The target was a death-on-curing (Doc) family toxin from a type II toxin-antitoxin system in Verrucomicrobiota, and the binder was a nanobody.

Target sequence: MKPTPDDCVHLTIEIVLEIHSEALKNFGGSPAIRDEGLLASAVFAPQSTFGGKSPFTDIIEVAAAYLFYLCGNHPFVDGNKRTAMAAAIVFLRLNGIETKPDSANWEKLVLDVAAGRIDRATTTARLRKLVRIG

Starting nanobody: QVQLQESGGGLVEAGGSLRLSCLGSGLTRRLLTMGWFRQAPGKEREFVASISLIFGNTNYADSVKGRFTISRDNAKNTVYLQMSSLKPEDTAVYYCAGRNLRRQIVWGQGTQVTVSS

Computed backbone of the complex, before any changes:
Amino acid sequence: MKPTPDDCVHLTIEIVLEIHSEALKNFGGSPAIRDEGLLASAVFAPQSTFGGKSPFTDIIEVAAAYLFYLCGNHPFVDGNKRTAMAAAIVFLRLNGIETKPDSANWEKLVLDVAAGRIDRATTTARLRKLVRIG
Amino acid sequence: QVQLQESGGGLVEAGGSLRLSCLGSGLTRRLLTMGWFRQAPGKEREFVASISLIFGNTNYADSVKGRFTISRDNAKNTVYLQMSSLKPEDTAVYYCAGRNLRRQIVWGQGTQVTVSS
């Protein structure tokens, strides 16, 4: 049974830092954080509530928010795109959703988000095509 | 917690092949990386190969490059080490390992690989 945005397991800053470290171990680059405030903002925005309720429709939209805000906020010196992609994947896995191994479509999605070419709604729609149904 | 169970070890002649399997159970969704280490008698445990469960990329120790291939089953929770062109120097206990989101390493119990000359 999949959780809702109101009862899902969210990422922490510590989890995102581990994902970043793993990305750099595999692809290289500086481990430095460019902006800690922008990191915190990107990690907490998907967890936002109004009156105790998430504004997001489902956990795929929440995952897209992690991808979108980590890419857009650019909190690291290196590895922002890979970390944003991996954060979405890890969030989905923690909440019972597996993703497709379509690396070309993942790369295209992340590049479009990082370049500012698509908004969060479009990011969500494309992410839905990269998850496995049931 | 995560439990890792190795299988596929045994006795094989030099030049032969063996496939090790590592089945994960429990909280395997918390793992970032899985891999293999080995320990020969009187030696320290050494890295053999790893695969990122997130990024899919692989890494190999120099001593096994070109001979060993690590892969992940599409059904998930299982990682394989295909060993080819085995040498007596590959004789060791092979351990499956997983690295989780909290920098902790989970170890399997190990499986013996013996390569005879």

The site was mostly helical. One stretch of the target supplied I15, E18, I19, E22 and A23, followed by loop residues K25 and N26. Another supplied R82, M85, A86, I89, V90, R93 and L94.

All structures here were modeled, so every effect on binding is a prediction, not a measurement. Each candidate was made from, and compared with, the best design so far, the incumbent. Mutations always refer to the nanobody, numbered sequentially rather than by an antibody scheme.

## Candidate 1

R29E+N57G was computed to be roughly neutral, so the starting design remained the incumbent. In CDR1, R29 had rested against target R93, while glutamate reached both R93 and L94. In CDR2, glycine gave up N57's hydrogen bond to target N26. The nanobody's backbone hydrogen bond to R93 also moved from L31 to L53. Gains and losses may have canceled.

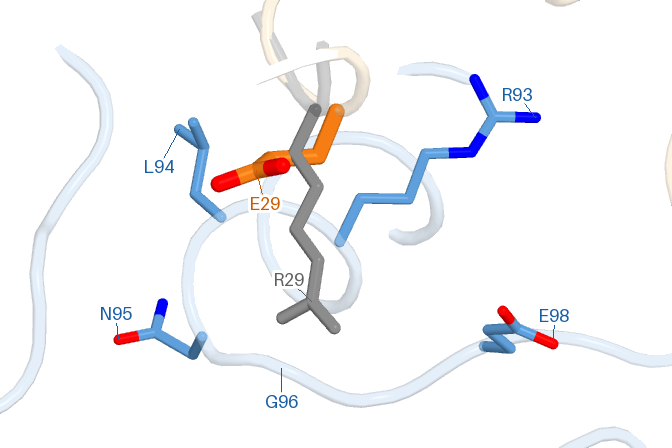
R29E near target R93 and L94, with the old side chain gray, the new one orange and target residues blue. The close-ups each come from a single predicted structure, whose polar contacts are dashed; the description keeps to bonds found in a majority of the models.

## Candidate 2

I54M+L101F was predicted to destabilize the complex severely. I54 in CDR2 had covered target A86 and V90, and L101 in CDR3 had covered V90 and L94. The model could not place the mutant reliably. Both replacements were hydrophobic, so shape may have mattered, though neither was isolated.

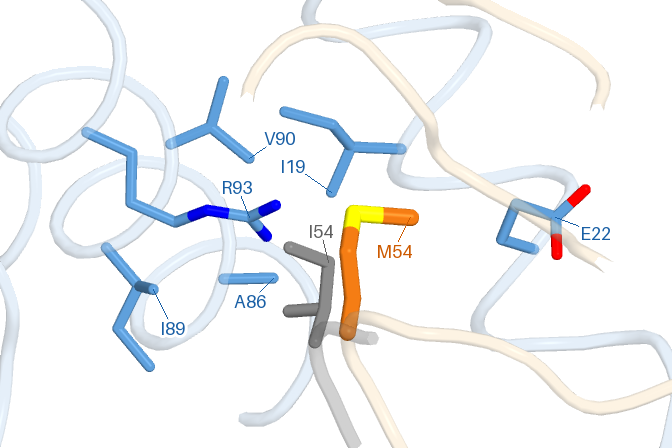
I54M near target A86, I89 and V90.

## Candidate 3

R29Y ranked far lower. Tyrosine lay against target R93 and L94, the same residues glutamate had reached, so the contacts did not explain the drop.

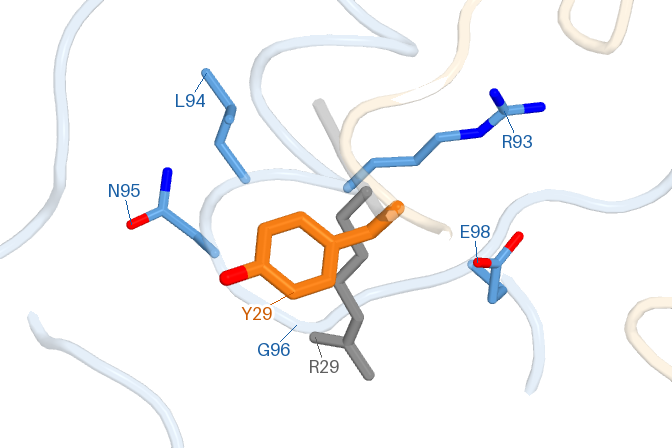
R29Y near target R93 and L94.

## Candidate 4

I54V+L101P was much less likely to bind, by the model, and had no dependable docked structure. Valine shortened the side chain covering target A86 and V90, while proline constrained the CDR3 backbone where leucine had met L94. Either could have loosened the hydrophobic fit.

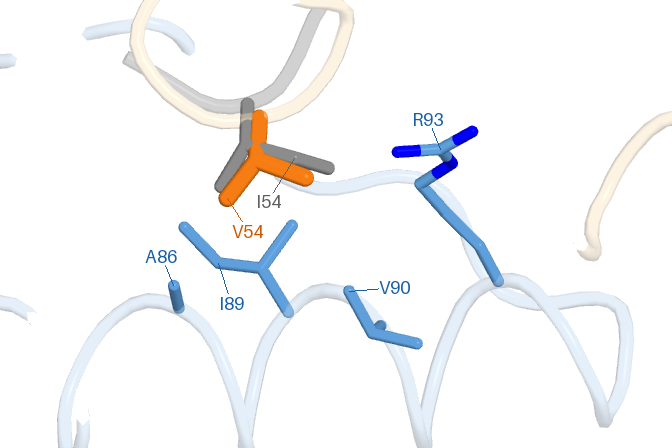
I54V near target A86, I89 and V90.

## Candidate 5

R29T+F55K+R103Y was computed to be strongly unfavorable, and its position on the target was uncertain. F55 in CDR2 had nestled among target E22, A23, F27, R82 and A86, a potentially costly place to bury lysine's charge. However, R103's salt bridge to target E18 and the arginine beside R93 were removed too.

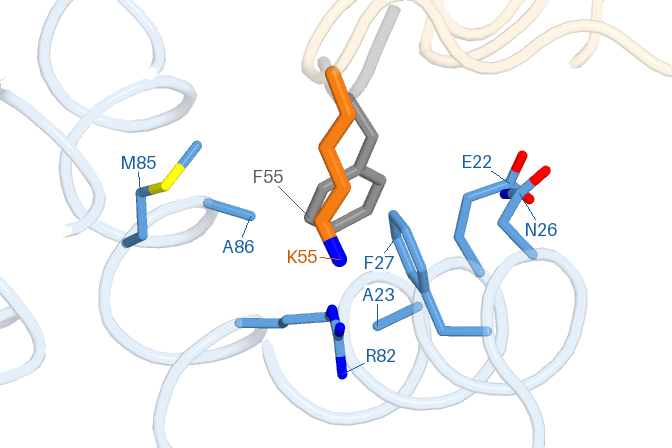
F55K, overlaid on the earlier design's pose, near target A23, F27, R82 and A86.

## Candidate 6

L31R was predicted to destabilize the complex greatly, leaving no trustworthy binding mode. L31 had hydrogen-bonded to target R93 through its backbone, which arginine could also do in principle. The leucine side chain may instead have supported the shape of CDR1.

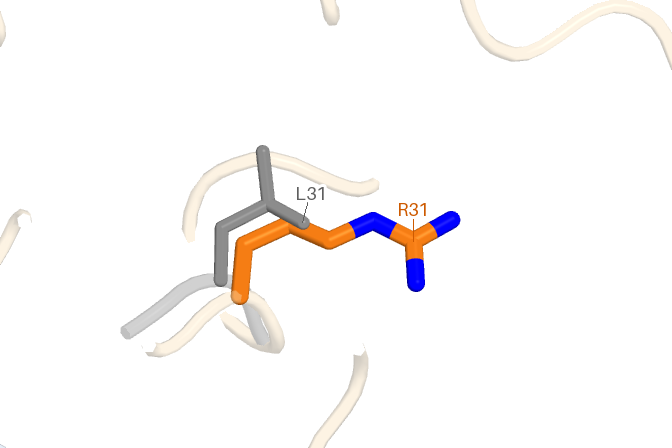
L31R, with no target residue close enough to be drawn.

## Candidate 7

S52Q+Q104R ranked higher and became the incumbent. S52 in CDR2 had only grazed target N26, whereas the longer glutamine hydrogen-bonded to both the side chain and backbone of target E22. Position 104 had no consistent contact before or after. The new bonds were a plausible cause, though neither mutation was tested alone. The gain came despite losing L31's bond to target R93 and F55's contact with target F27.

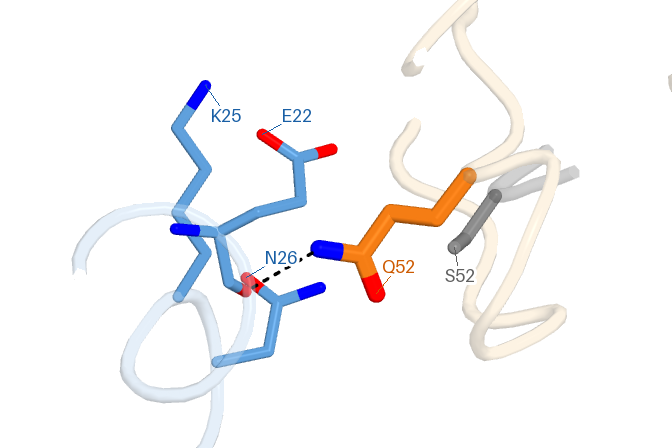
S52Q near target E22, K25 and N26.

## Candidate 8

R102Y was computed to be favorable and was carried forward. The CDR3 arginine had made no lasting contact, but tyrosine settled against target I15. Covering that nonpolar side chain with an aromatic ring probably accounted for the improvement.

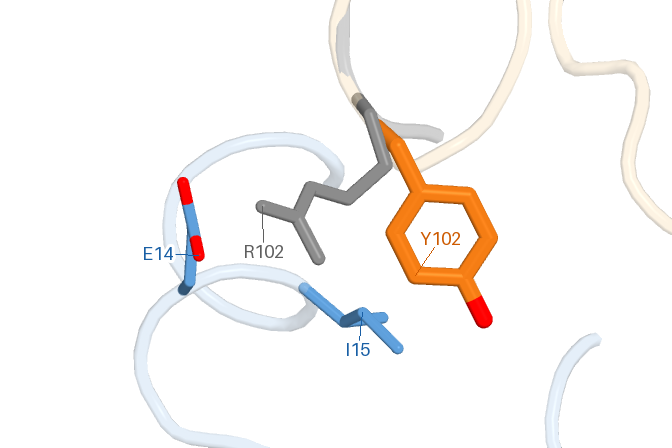
R102Y near target E14 and I15.

## Candidate 9

T33N+F55Q+N57T ranked far below the incumbent. Asparagine preserved T33's hydrogen bond to target E22, and threonine kept position 57's contact with target N26 while adding F27. Glutamine at 55, however, only brushed target R82, M85 and A86, where phenylalanine had fitted closely. Losing the ring was the likeliest of the three causes.

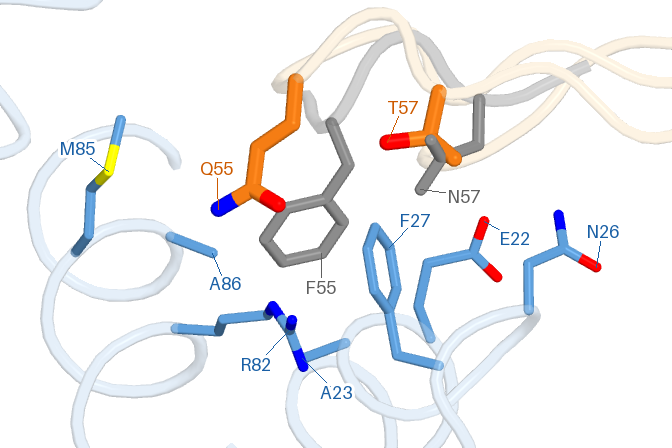
F55Q+N57T near target N26, F27, R82, M85 and A86.

## Candidate 10

F55I was far less likely to bind, by the model. Isoleucine still met target E22 and A23 but no longer reached R82, M85 or A86. Nanobody R29 also lost its hydrogen bond to the target R93 backbone, and L32 lost contact with target E18. This single mutation suggested that hydrophobicity was not enough: the position seemed to need the ring's breadth to span both helices.

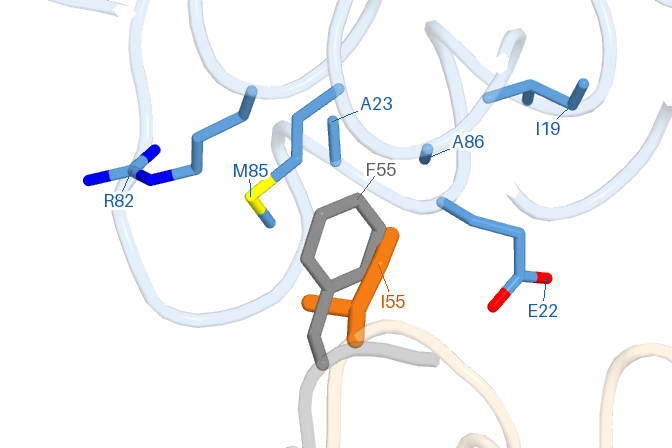
F55I near target E22, A23, R82, M85 and A86.

## Candidate 11

R29V+I54P+Y102H was predicted to be highly destabilizing, and the model found no convincing placement. It replaced the arginine bonded to the target R93 backbone, the isoleucine covering target A86, I89 and V90, and the tyrosine on target I15. Proline may also have distorted CDR2, but the effects could not be separated.

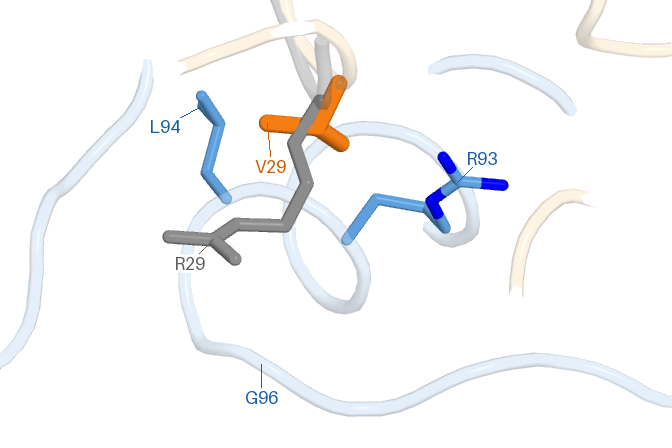
R29V near target R93 and L94.

## Candidate 12

R29E+N57G+N100D was predicted to stabilize the complex and became the incumbent. Glutamate traded R29's hydrogen bond to the target R93 backbone for contact with R93 and L94, plausibly easing repulsion between the arginines. Glycine left little contact with target N26, and position 100 in CDR3 only skimmed target E18 either way. R29E+N57G had been neutral earlier, so the difference could have come from N100D or from the mutations adopted in between.

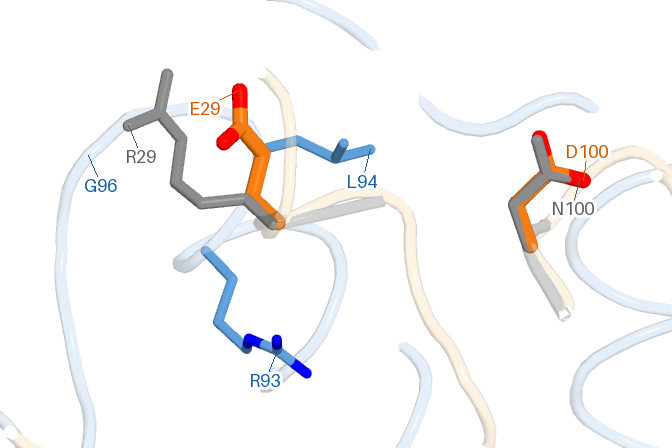
R29E+N100D, with target R93 and L94 nearby.

## Candidate 13

L101F+Y102R ranked much lower. Leucine had bridged target I15, V90 and L94, but phenylalanine missed V90, as nanobody I54 now did too. Restoring arginine at 102 gave up tyrosine's contact with I15, and nanobody R99 sat near the like-charged target K25. The reversal undid a predicted gain, so the loss could not be assigned to phenylalanine alone.

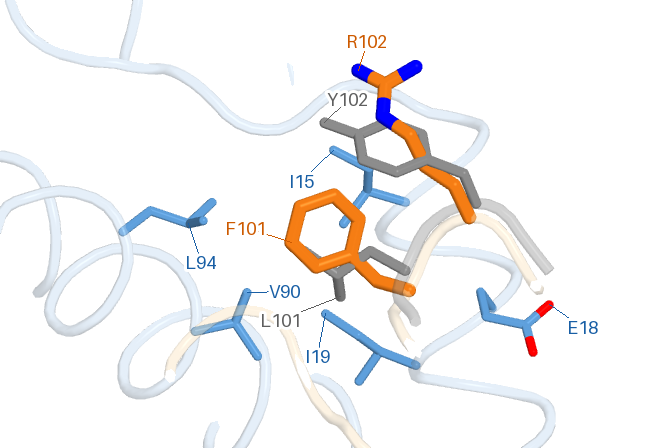
L101F+Y102R near target I15, V90 and L94.

## Candidate 14

R99Y+R103N was computed to be very unfavorable. R99 in CDR3 had formed salt bridges with both target E18 and E22. Tyrosine hydrogen-bonded to E18 and leaned on E22, but carried no charge to balance them. Asparagine at 103 touched E18 more than arginine had, while I54 slipped off target V90. The missing salt bridges were the most plausible cause.

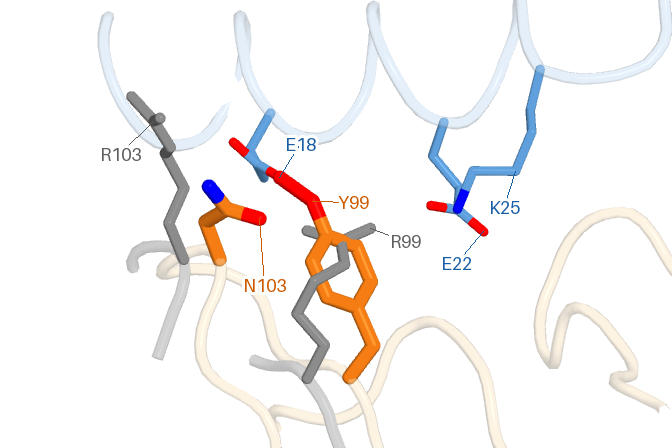
R99Y+R103N near target E18, E22 and K25.

## Candidate 15

T28V+L32I+M34R, all in CDR1, made binding much less likely, by the model. L32 had lain across target E18 and E22, while isoleucine reached only E22. Valine lost T28's faint contact with target R93, and E29 lost target L94. Position 34 made no regular target contact, but it usually points into a nanobody's core, where arginine could have disturbed the fold.

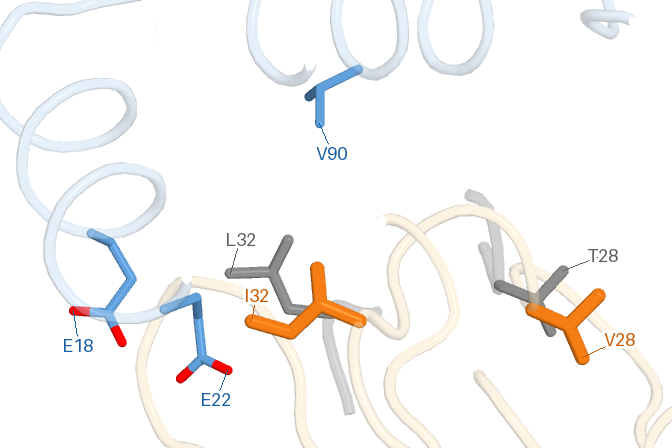
L32I+T28V near target E18, E22 and V90.

## Candidate 16

Q52S+L101Q+R103N ranked far lower and could not be docked with confidence. It removed the glutamine that bonded to target E22 and put a polar amide in place of the leucine on target I15, V90 and L94. Either seemed a likelier cause than replacing R103, which by then hardly met target E18.

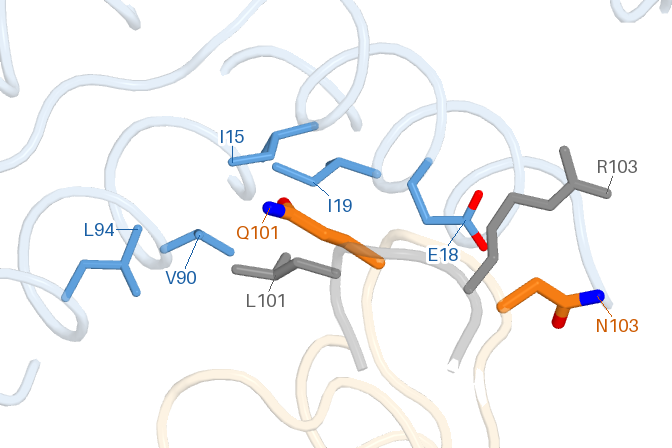
L101Q+R103N, overlaid on the earlier design's pose, near target I15, E18, V90 and L94.

## Candidate 17

T28D+N59D was computed to be unfavorable. N59 in CDR2 had hydrogen-bonded to target N26, and T28 had lightly touched target R93. Neither aspartate held a contact, and I54 lost target V90. Aspartate lacks asparagine's side-chain hydrogen bond donor, which might explain the broken link to N26.

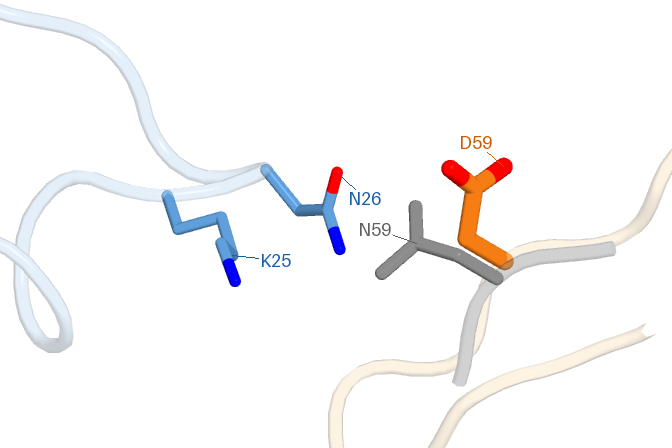
N59D near target K25 and N26.

## What the predictions favored

The best design overall was candidate 12, carrying R29E+S52Q+N57G+N100D+R102Y+Q104R. It ranked far higher than the start, with a confidently modeled interface.

Final nanobody: QVQLQESGGGLVEAGGSLRLSCLGSGLTERLLTMGWFRQAPGKEREFVASIQLIFGGTNYADSVKGRFTISRDNAKNTVYLQMSSLKPEDTAVYYCAGRDLYRRIVWGQGTQVTVSS

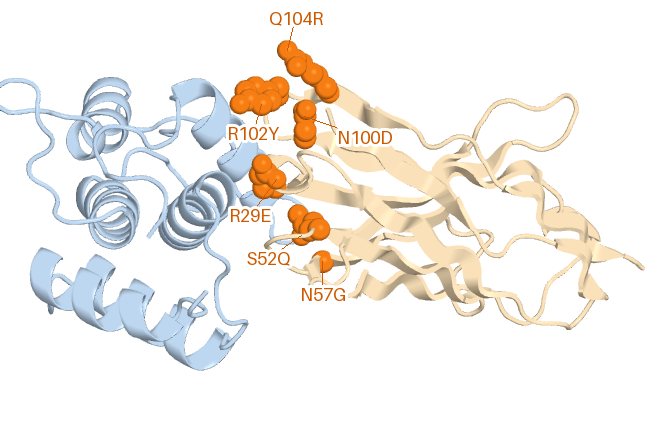
The final complex, with the target pale blue, the nanobody pale orange and side chains that differ from the start as orange spheres.

The predictions favored well-fitted nonpolar side chains across the target's helices. F55 spanned target A23, R82, M85 and A86, I54 covered A86, I89 and V90, L101 joined I15, V90 and L94, and Y102 added a ring over I15. Single mutations directly supported the aromatics at 55 and 102, while the evidence for 54 and 101 came from combinations.

Around target E18 and E22, the favored arrangement was a positive charge at nanobody position 99, hydrogen bonds from Q52 and T33, and leucine at 32. At the edges, N59 supplied an amide for target N26, and glutamate at 29 was accommodated beside target R93.

The model argued against isoleucine at 55, tyrosine at 29 and arginine at 31. Less directly, it discouraged polar residues at 55 or 101, reshaping 54 or 101, and removing the charge at 99.